Biochemist: The target is a DUF3224 domain-containing protein from Sporocytophaga: MSALLTVKSKILKSLMIDGQECSQASYVCLYEGEIHGTGIVATLPFGIEEQIYGIERFSGNIGEKSGTFVLENYGYSEIEEGKTIKKIVPGSGTNDFLGIKGDITLVSAKDKKVNIAVQLEFDTKLTKED

The starting nanobody, numbered sequentially along the chain, is: EVQLVESGGGLVQPGGSLRLSCAASGFTRPVKIIAWFRQAPGKEREGVSGINKFLEATYYADSVKGRFTISSDNAKNTVYLQMNSLRPEDTAVYYCARLLYLLDDDVDEREARYWGKGTLVTVSS

Structural biologist: All structures and binding effects here are model predictions, with no laboratory measurement behind them.

Biochemist: What happens with V31A in CDR1, plus Y101L and D104E in CDR3?

Structural biologist: Computed binding goes down. The binder's Tyr101 lies against the target's Leu12, Ala25, Thr43 and Ile52, hydrogen-bonding to Thr43. Leucine has no hydroxyl for that bond and shifts to target Tyr27 and Tyr76. Glu104 still touches the target's Lys10 but lacks aspartate's salt bridge. Either loss could matter, while position 31 makes no lasting contact.

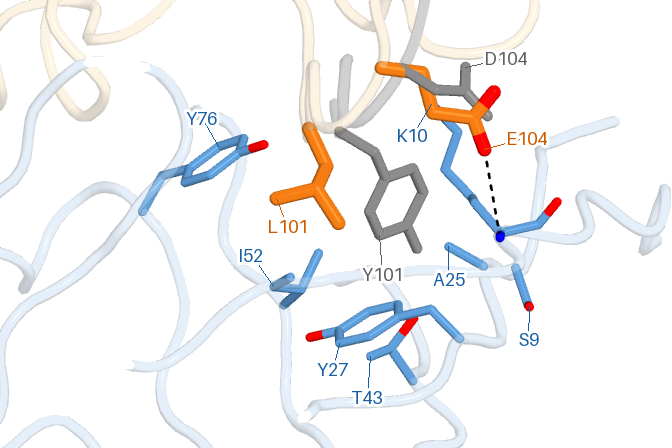
Y101L and D104E near target Lys10, Thr43 and Tyr76, with old side chains gray, new ones orange and target residues blue. These views use one predicted model apiece and draw its polar contacts as dashes; only those that persist from model to model count as bonds in the text.

Biochemist: Back on the starting design, what about Y59F in CDR2 and R113Y in CDR3?

Structural biologist: This is predicted to bind worse. Phe59 keeps tyrosine's contact with target Lys112, and Tyr113 reaches target Ile48, Glu49 and Glu50, where arginine had no steady partner. However, the binder's Leu55 and Tyr114 lose hydrogen bonds to the target backbone, which may outweigh that gain.

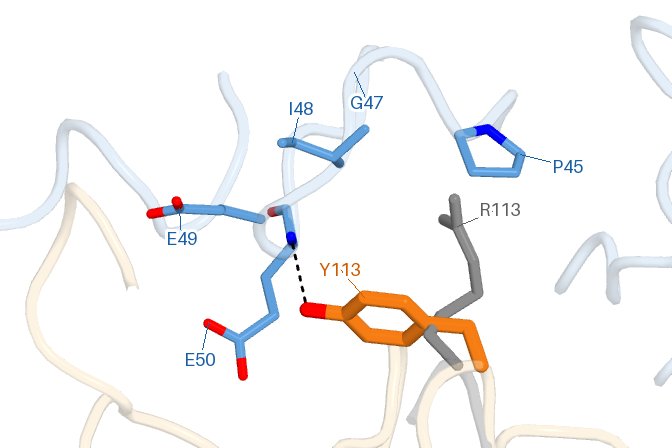
R113Y beside target Ile48, Glu49 and Glu50.

Biochemist: And L99I with L103Q, both in CDR3?

Structural biologist: Computed binding falls sharply, and the model cannot place the binder reliably. Leu99 has no stable target contact, whereas Leu103 rests against the target's Val7, Lys10 and Tyr27. Polar glutamine may suit that largely greasy patch poorly, but there are no trustworthy new contacts to check.

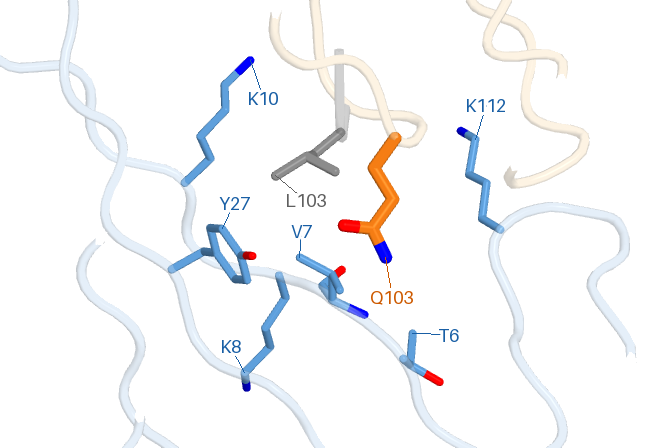
L103Q laid onto the earlier design's pose, near target Val7, Lys10 and Tyr27.

Biochemist: How do K32H and I33K in CDR1 fare with A57S in CDR2?

Structural biologist: They are computed to be favorable, making this the best design so far. The new side chains hardly explain it. Previously uninvolved positions now have His32 grazing target Ser77 and Ile79, and Lys33 near the like-charged target Lys10. Ser57 only brushes target Lys112, which alanine lay against. The benefit may be indirect, since the binder's Arg29 and Tyr101 gain hydrogen bonds to target Gln51 and Ala25, respectively.

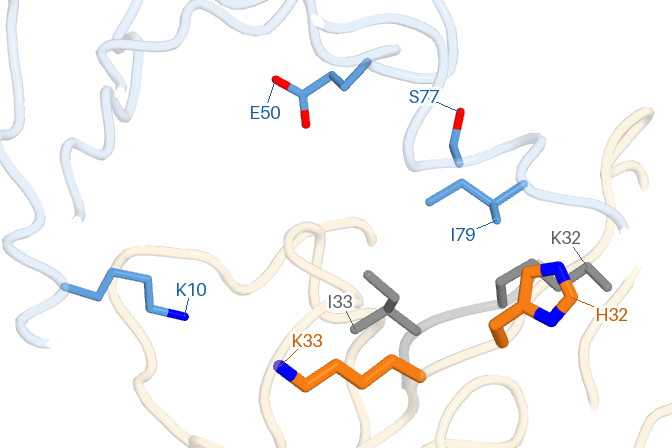
K32H and I33K with target Lys10, Glu50, Ser77 and Ile79.

Biochemist: Building on that, what do R29K in CDR1 and L100H and E111Q in CDR3 do?

Structural biologist: The design is predicted to bind worse. Lys29 trades arginine's hydrogen bond to target Gln51 for a salt bridge with target Glu78. His100 keeps leucine's contact with target Glu50 and adds Ile52. Neutral Gln111 cannot maintain glutamate's salt bridge to target Lys10, a plausible cost.

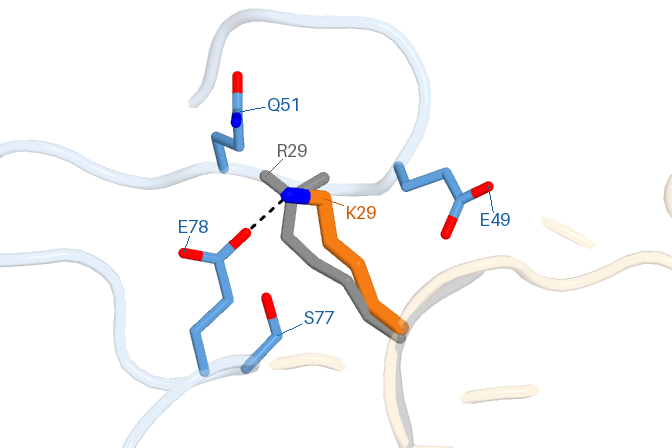
R29K among target Glu49, Gln51 and Glu78.

Biochemist: What about F54L in CDR2 with D106G in CDR3?

Structural biologist: Computed binding is about unchanged, so neither replacement is kept. The smaller Leu54 still meets target Ile79 and Ala109 but loses Leu106, and glycine gives up Asp106's salt bridge to target Lys10. New contacts from the binder's Leu103 to target Ile79 and Val114 may compensate.

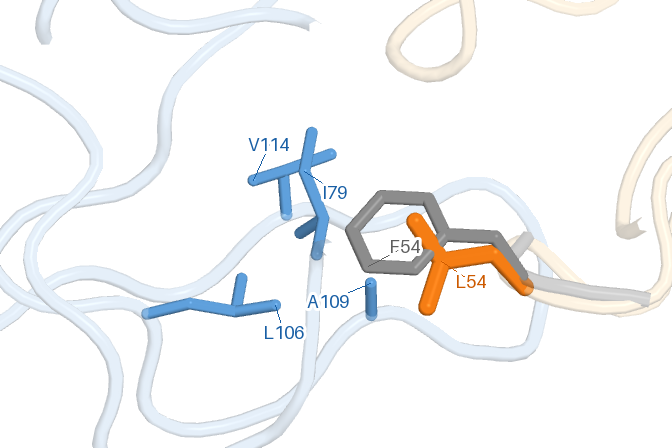
F54L near target Ile79, Leu106 and Ala109.

Biochemist: And R98N with L100I, in CDR3?

Structural biologist: Computed binding goes up, and this becomes the best design so far. Arg98's hydrogen bond to the backbone of target Glu49 gives way to one from the shorter Asn98 to target Glu50. Branched Ile100 retains leucine's Glu50 contact and adds the target's hydrophobic Ile52. The binder's His32 also gains hydrogen bonds to Glu50. A better fit around that glutamate seems likely, though neither replacement can be credited alone.

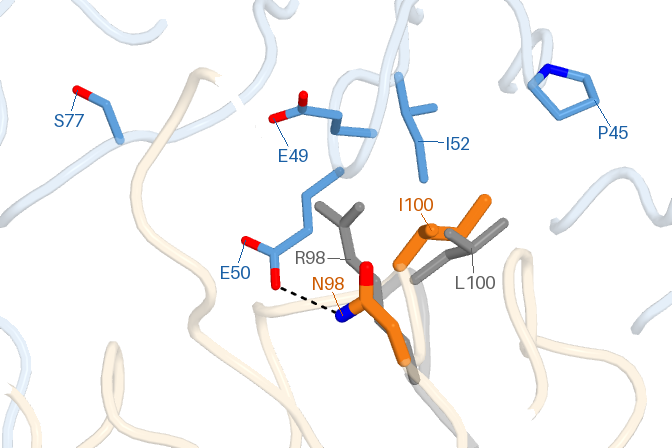
R98N and L100I around target Glu49, Glu50 and Ile52.

Biochemist: From there, what follows from L55W in CDR2, with L103D and R110I in CDR3?

Structural biologist: These are computed to be strongly unfavorable. Bulky Trp55 touches more of the target but loses leucine's backbone bond to Lys112. Asp103 abandons the target's hydrophobic Val7 and Tyr76 for a salt bridge to Lys10, while binder Asp104 loses its own. Ile110 leaves arginine's partners, target Leu12 and Ser23, for Glu21.

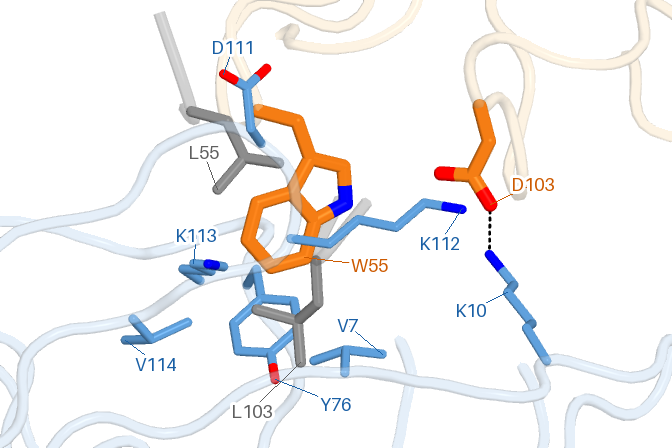
L55W and L103D near target Val7, Lys10, Tyr76 and Lys112.

Biochemist: How about G26E in CDR1, with L102M and D108N in CDR3?

Structural biologist: Predicted binding goes down. Position 26 only skims target Glu49 either way, and Asn108 keeps aspartate's contact with target Leu12. The clearer change is at 102: leucine nestles against the target's Glu50 and Tyr76, whereas flexible methionine merely grazes Lys10, perhaps loosening the loop's hold.

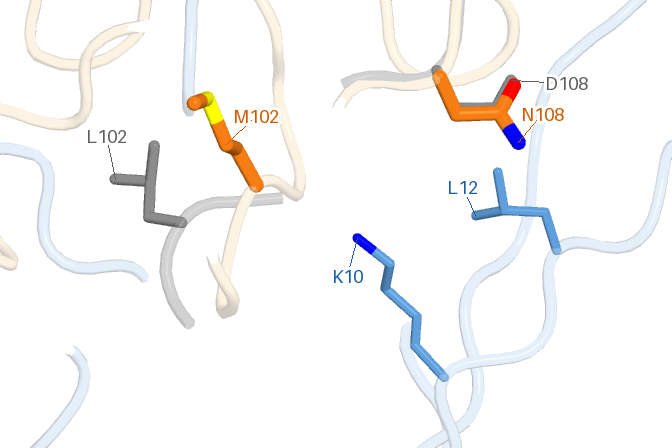
L102M and D108N near target Lys10 and Leu12, with the old binder laid onto the new pose.

Biochemist: What do S57H in CDR2 and Y101R in CDR3 give?

Structural biologist: A design predicted to bind much worse. Histidine, like serine, touches target Lys112. Arg101 still hydrogen-bonds to target Ser23 and Thr43, but loses tyrosine's Ile52 contact and its bond to the Ala25 backbone. Together with the leucine design, this suggests the site favors a ring and a polar tip combined.

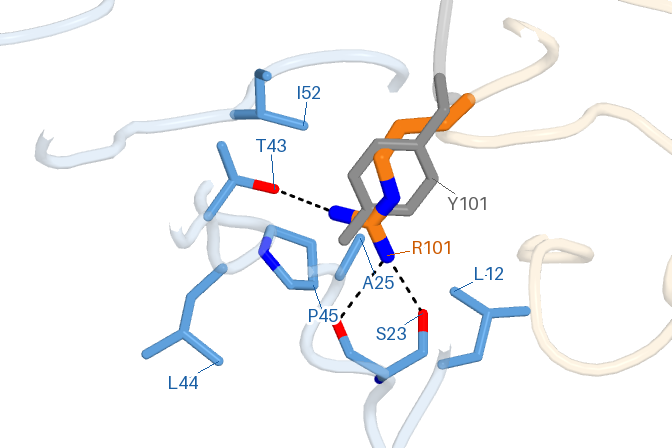
Y101R among target Ser23, Ala25, Thr43 and Ile52.

Biochemist: And H32K in CDR1, with L102G and L103F in CDR3?

Structural biologist: That combination is computed to be unfavorable. Lys32 swaps histidine's side-chain hydrogen bond to target Glu50 for a salt bridge, and Phe103 keeps leucine's partners, target Val7 and Tyr76, adding Val114. Gly102, however, has no side chain to meet target Glu50 and Tyr76, and may leave the loop too flexible.

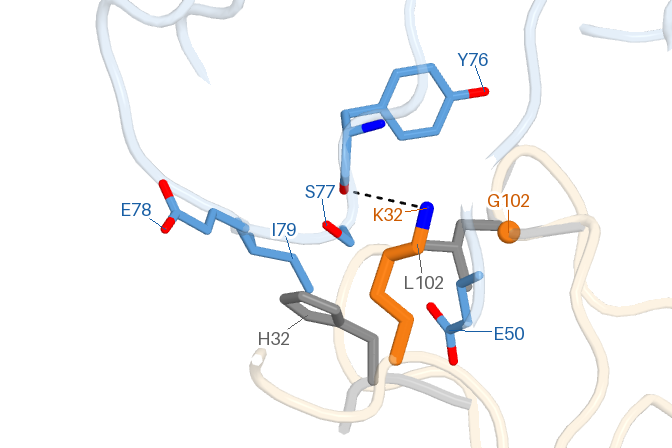
H32K and L102G near target Glu50, Tyr76 and Ser77.

Biochemist: What about L55I and S57I in CDR2, with L102I in CDR3?

Structural biologist: Computed binding drops steeply. Ile55 preserves the backbone bonds to target Asp111 and Lys112, and Ile57 adds Asp111 to serine's Lys112 contact. Ile102 loses leucine's hold on target Glu50 and Tyr76, hinting that shape matters as well as hydrophobicity. The contacts do not explain why the drop is so large.

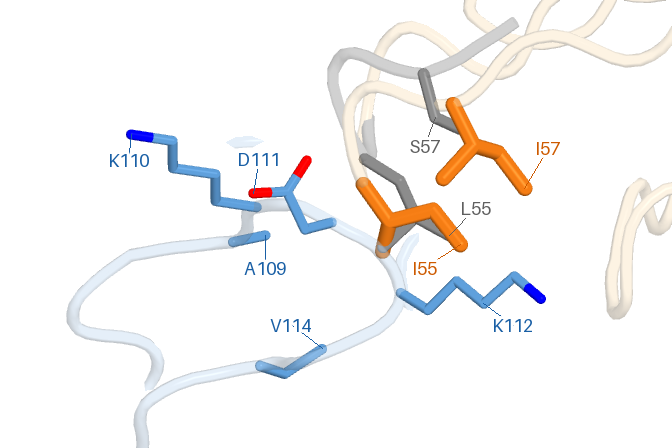
L55I and S57I beside target Asp111 and Lys112.

Biochemist: How does T28Y in CDR1 do with R110H in CDR3?

Structural biologist: It is predicted to bind worse. His110 retains arginine's contacts with target Leu12 and Ser23. Tyr28 keeps the backbone bond to target Glu49 but loses the one from threonine's hydroxyl, which the longer side chain probably cannot position.

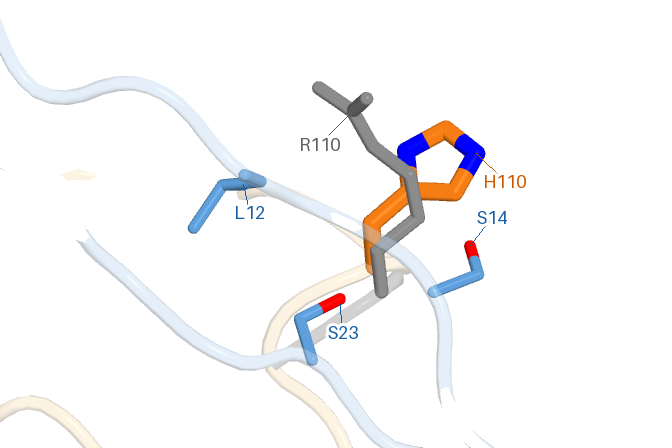
R110H near target Leu12 and Ser23.

Biochemist: And F54L in CDR2, this time with R110W in CDR3?

Structural biologist: Computed binding goes far down. Leu54 again loses target Leu106. Trp110 keeps the backbone bond to target Ser23 but moves from Leu12 to Ser14 and Glu21. Since F54L appeared earlier with little net effect, tryptophan is the likelier cause, although the surrounding sequence differs.

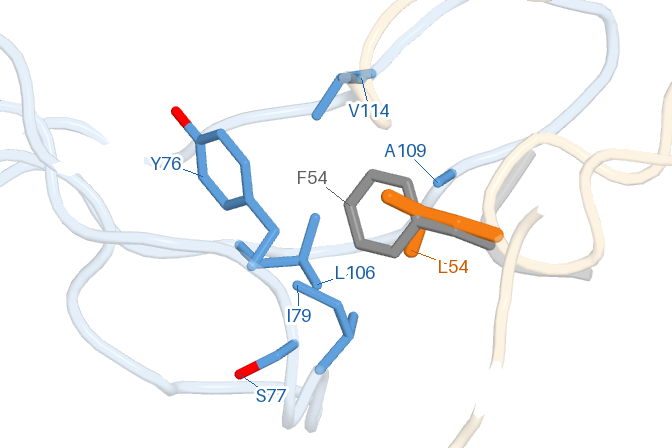
F54L near target Tyr76, Ile79, Leu106 and Ala109.

Biochemist: What happens with F27L in CDR1 and D105T in CDR3?

Structural biologist: The pair is computed to be unfavorable. Leu27 touches target Glu49 as phenylalanine does. Uncharged Thr105 loses aspartate's salt bridge and all steady contact with target Lys112, which is the more evident cost.

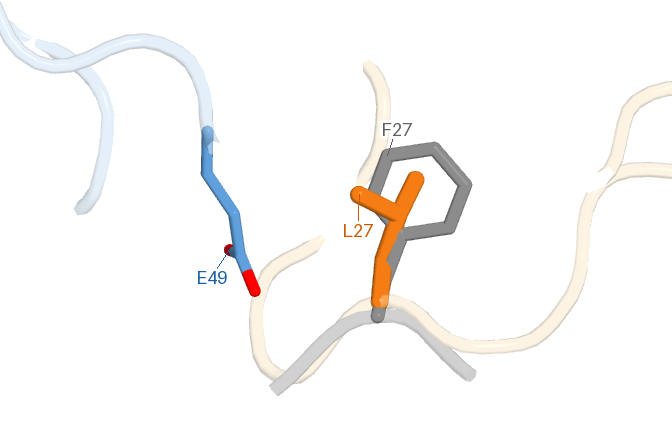
F27L beside target Glu49.

Biochemist: Which design comes out best overall?

Structural biologist: The one carrying K32H, I33K, A57S, R98N and L100I. It is predicted to bind far better than the start, with moderate confidence in the modelled interface.

Its sequence is: EVQLVESGGGLVQPGGSLRLSCAASGFTRPVHKIAWFRQAPGKEREGVSGINKFLESTYYADSVKGRFTISSDNAKNTVYLQMNSLRPEDTAVYYCANLIYLLDDDVDEREARYWGKGTLVTVSS

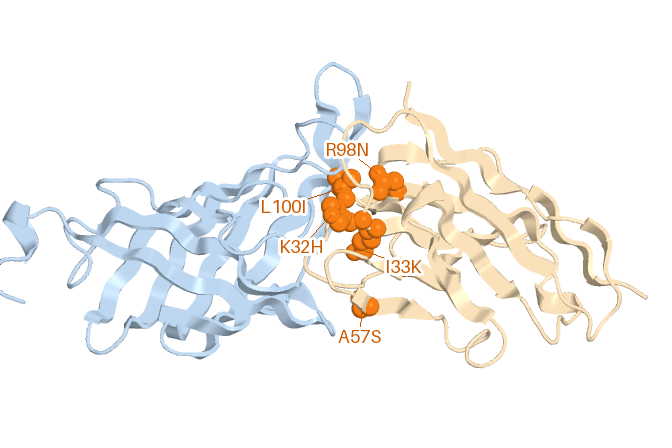
The final complex, with the target pale blue, the binder pale orange and side chains that differ from the start as orange spheres.

Biochemist: So what does this target want from a binder?

Structural biologist: The predictions favor hydrophobic contacts flanked by polar anchors, though every design combines replacements, so individual preferences are inferences. In the binder's CDR3, they favor tyrosine at 101 against target Ala25, Thr43 and Ile52, isoleucine at 100, and leucines at 102 and 103 against target Tyr76. Arg110 covers target Leu12.

The target's Glu49 and Glu50 suit hydrogen-bonding partners such as the binder's Thr28, His32 and Asn98. Its Lys10 suits acids at binder positions 104 and 111, and its Lys112 an acid at 105. In CDR2, Phe54 supplies hydrophobic contact while Leu55 pairs with the target backbone.

The predictions disfavor replacing the binder's Tyr101 or Leu102, putting polar groups at 103, placing isoleucine or tryptophan at 110, and neutralizing the acids at 105 or 111. Extra contacts or a new salt bridge are a poor guide when these anchors are lost.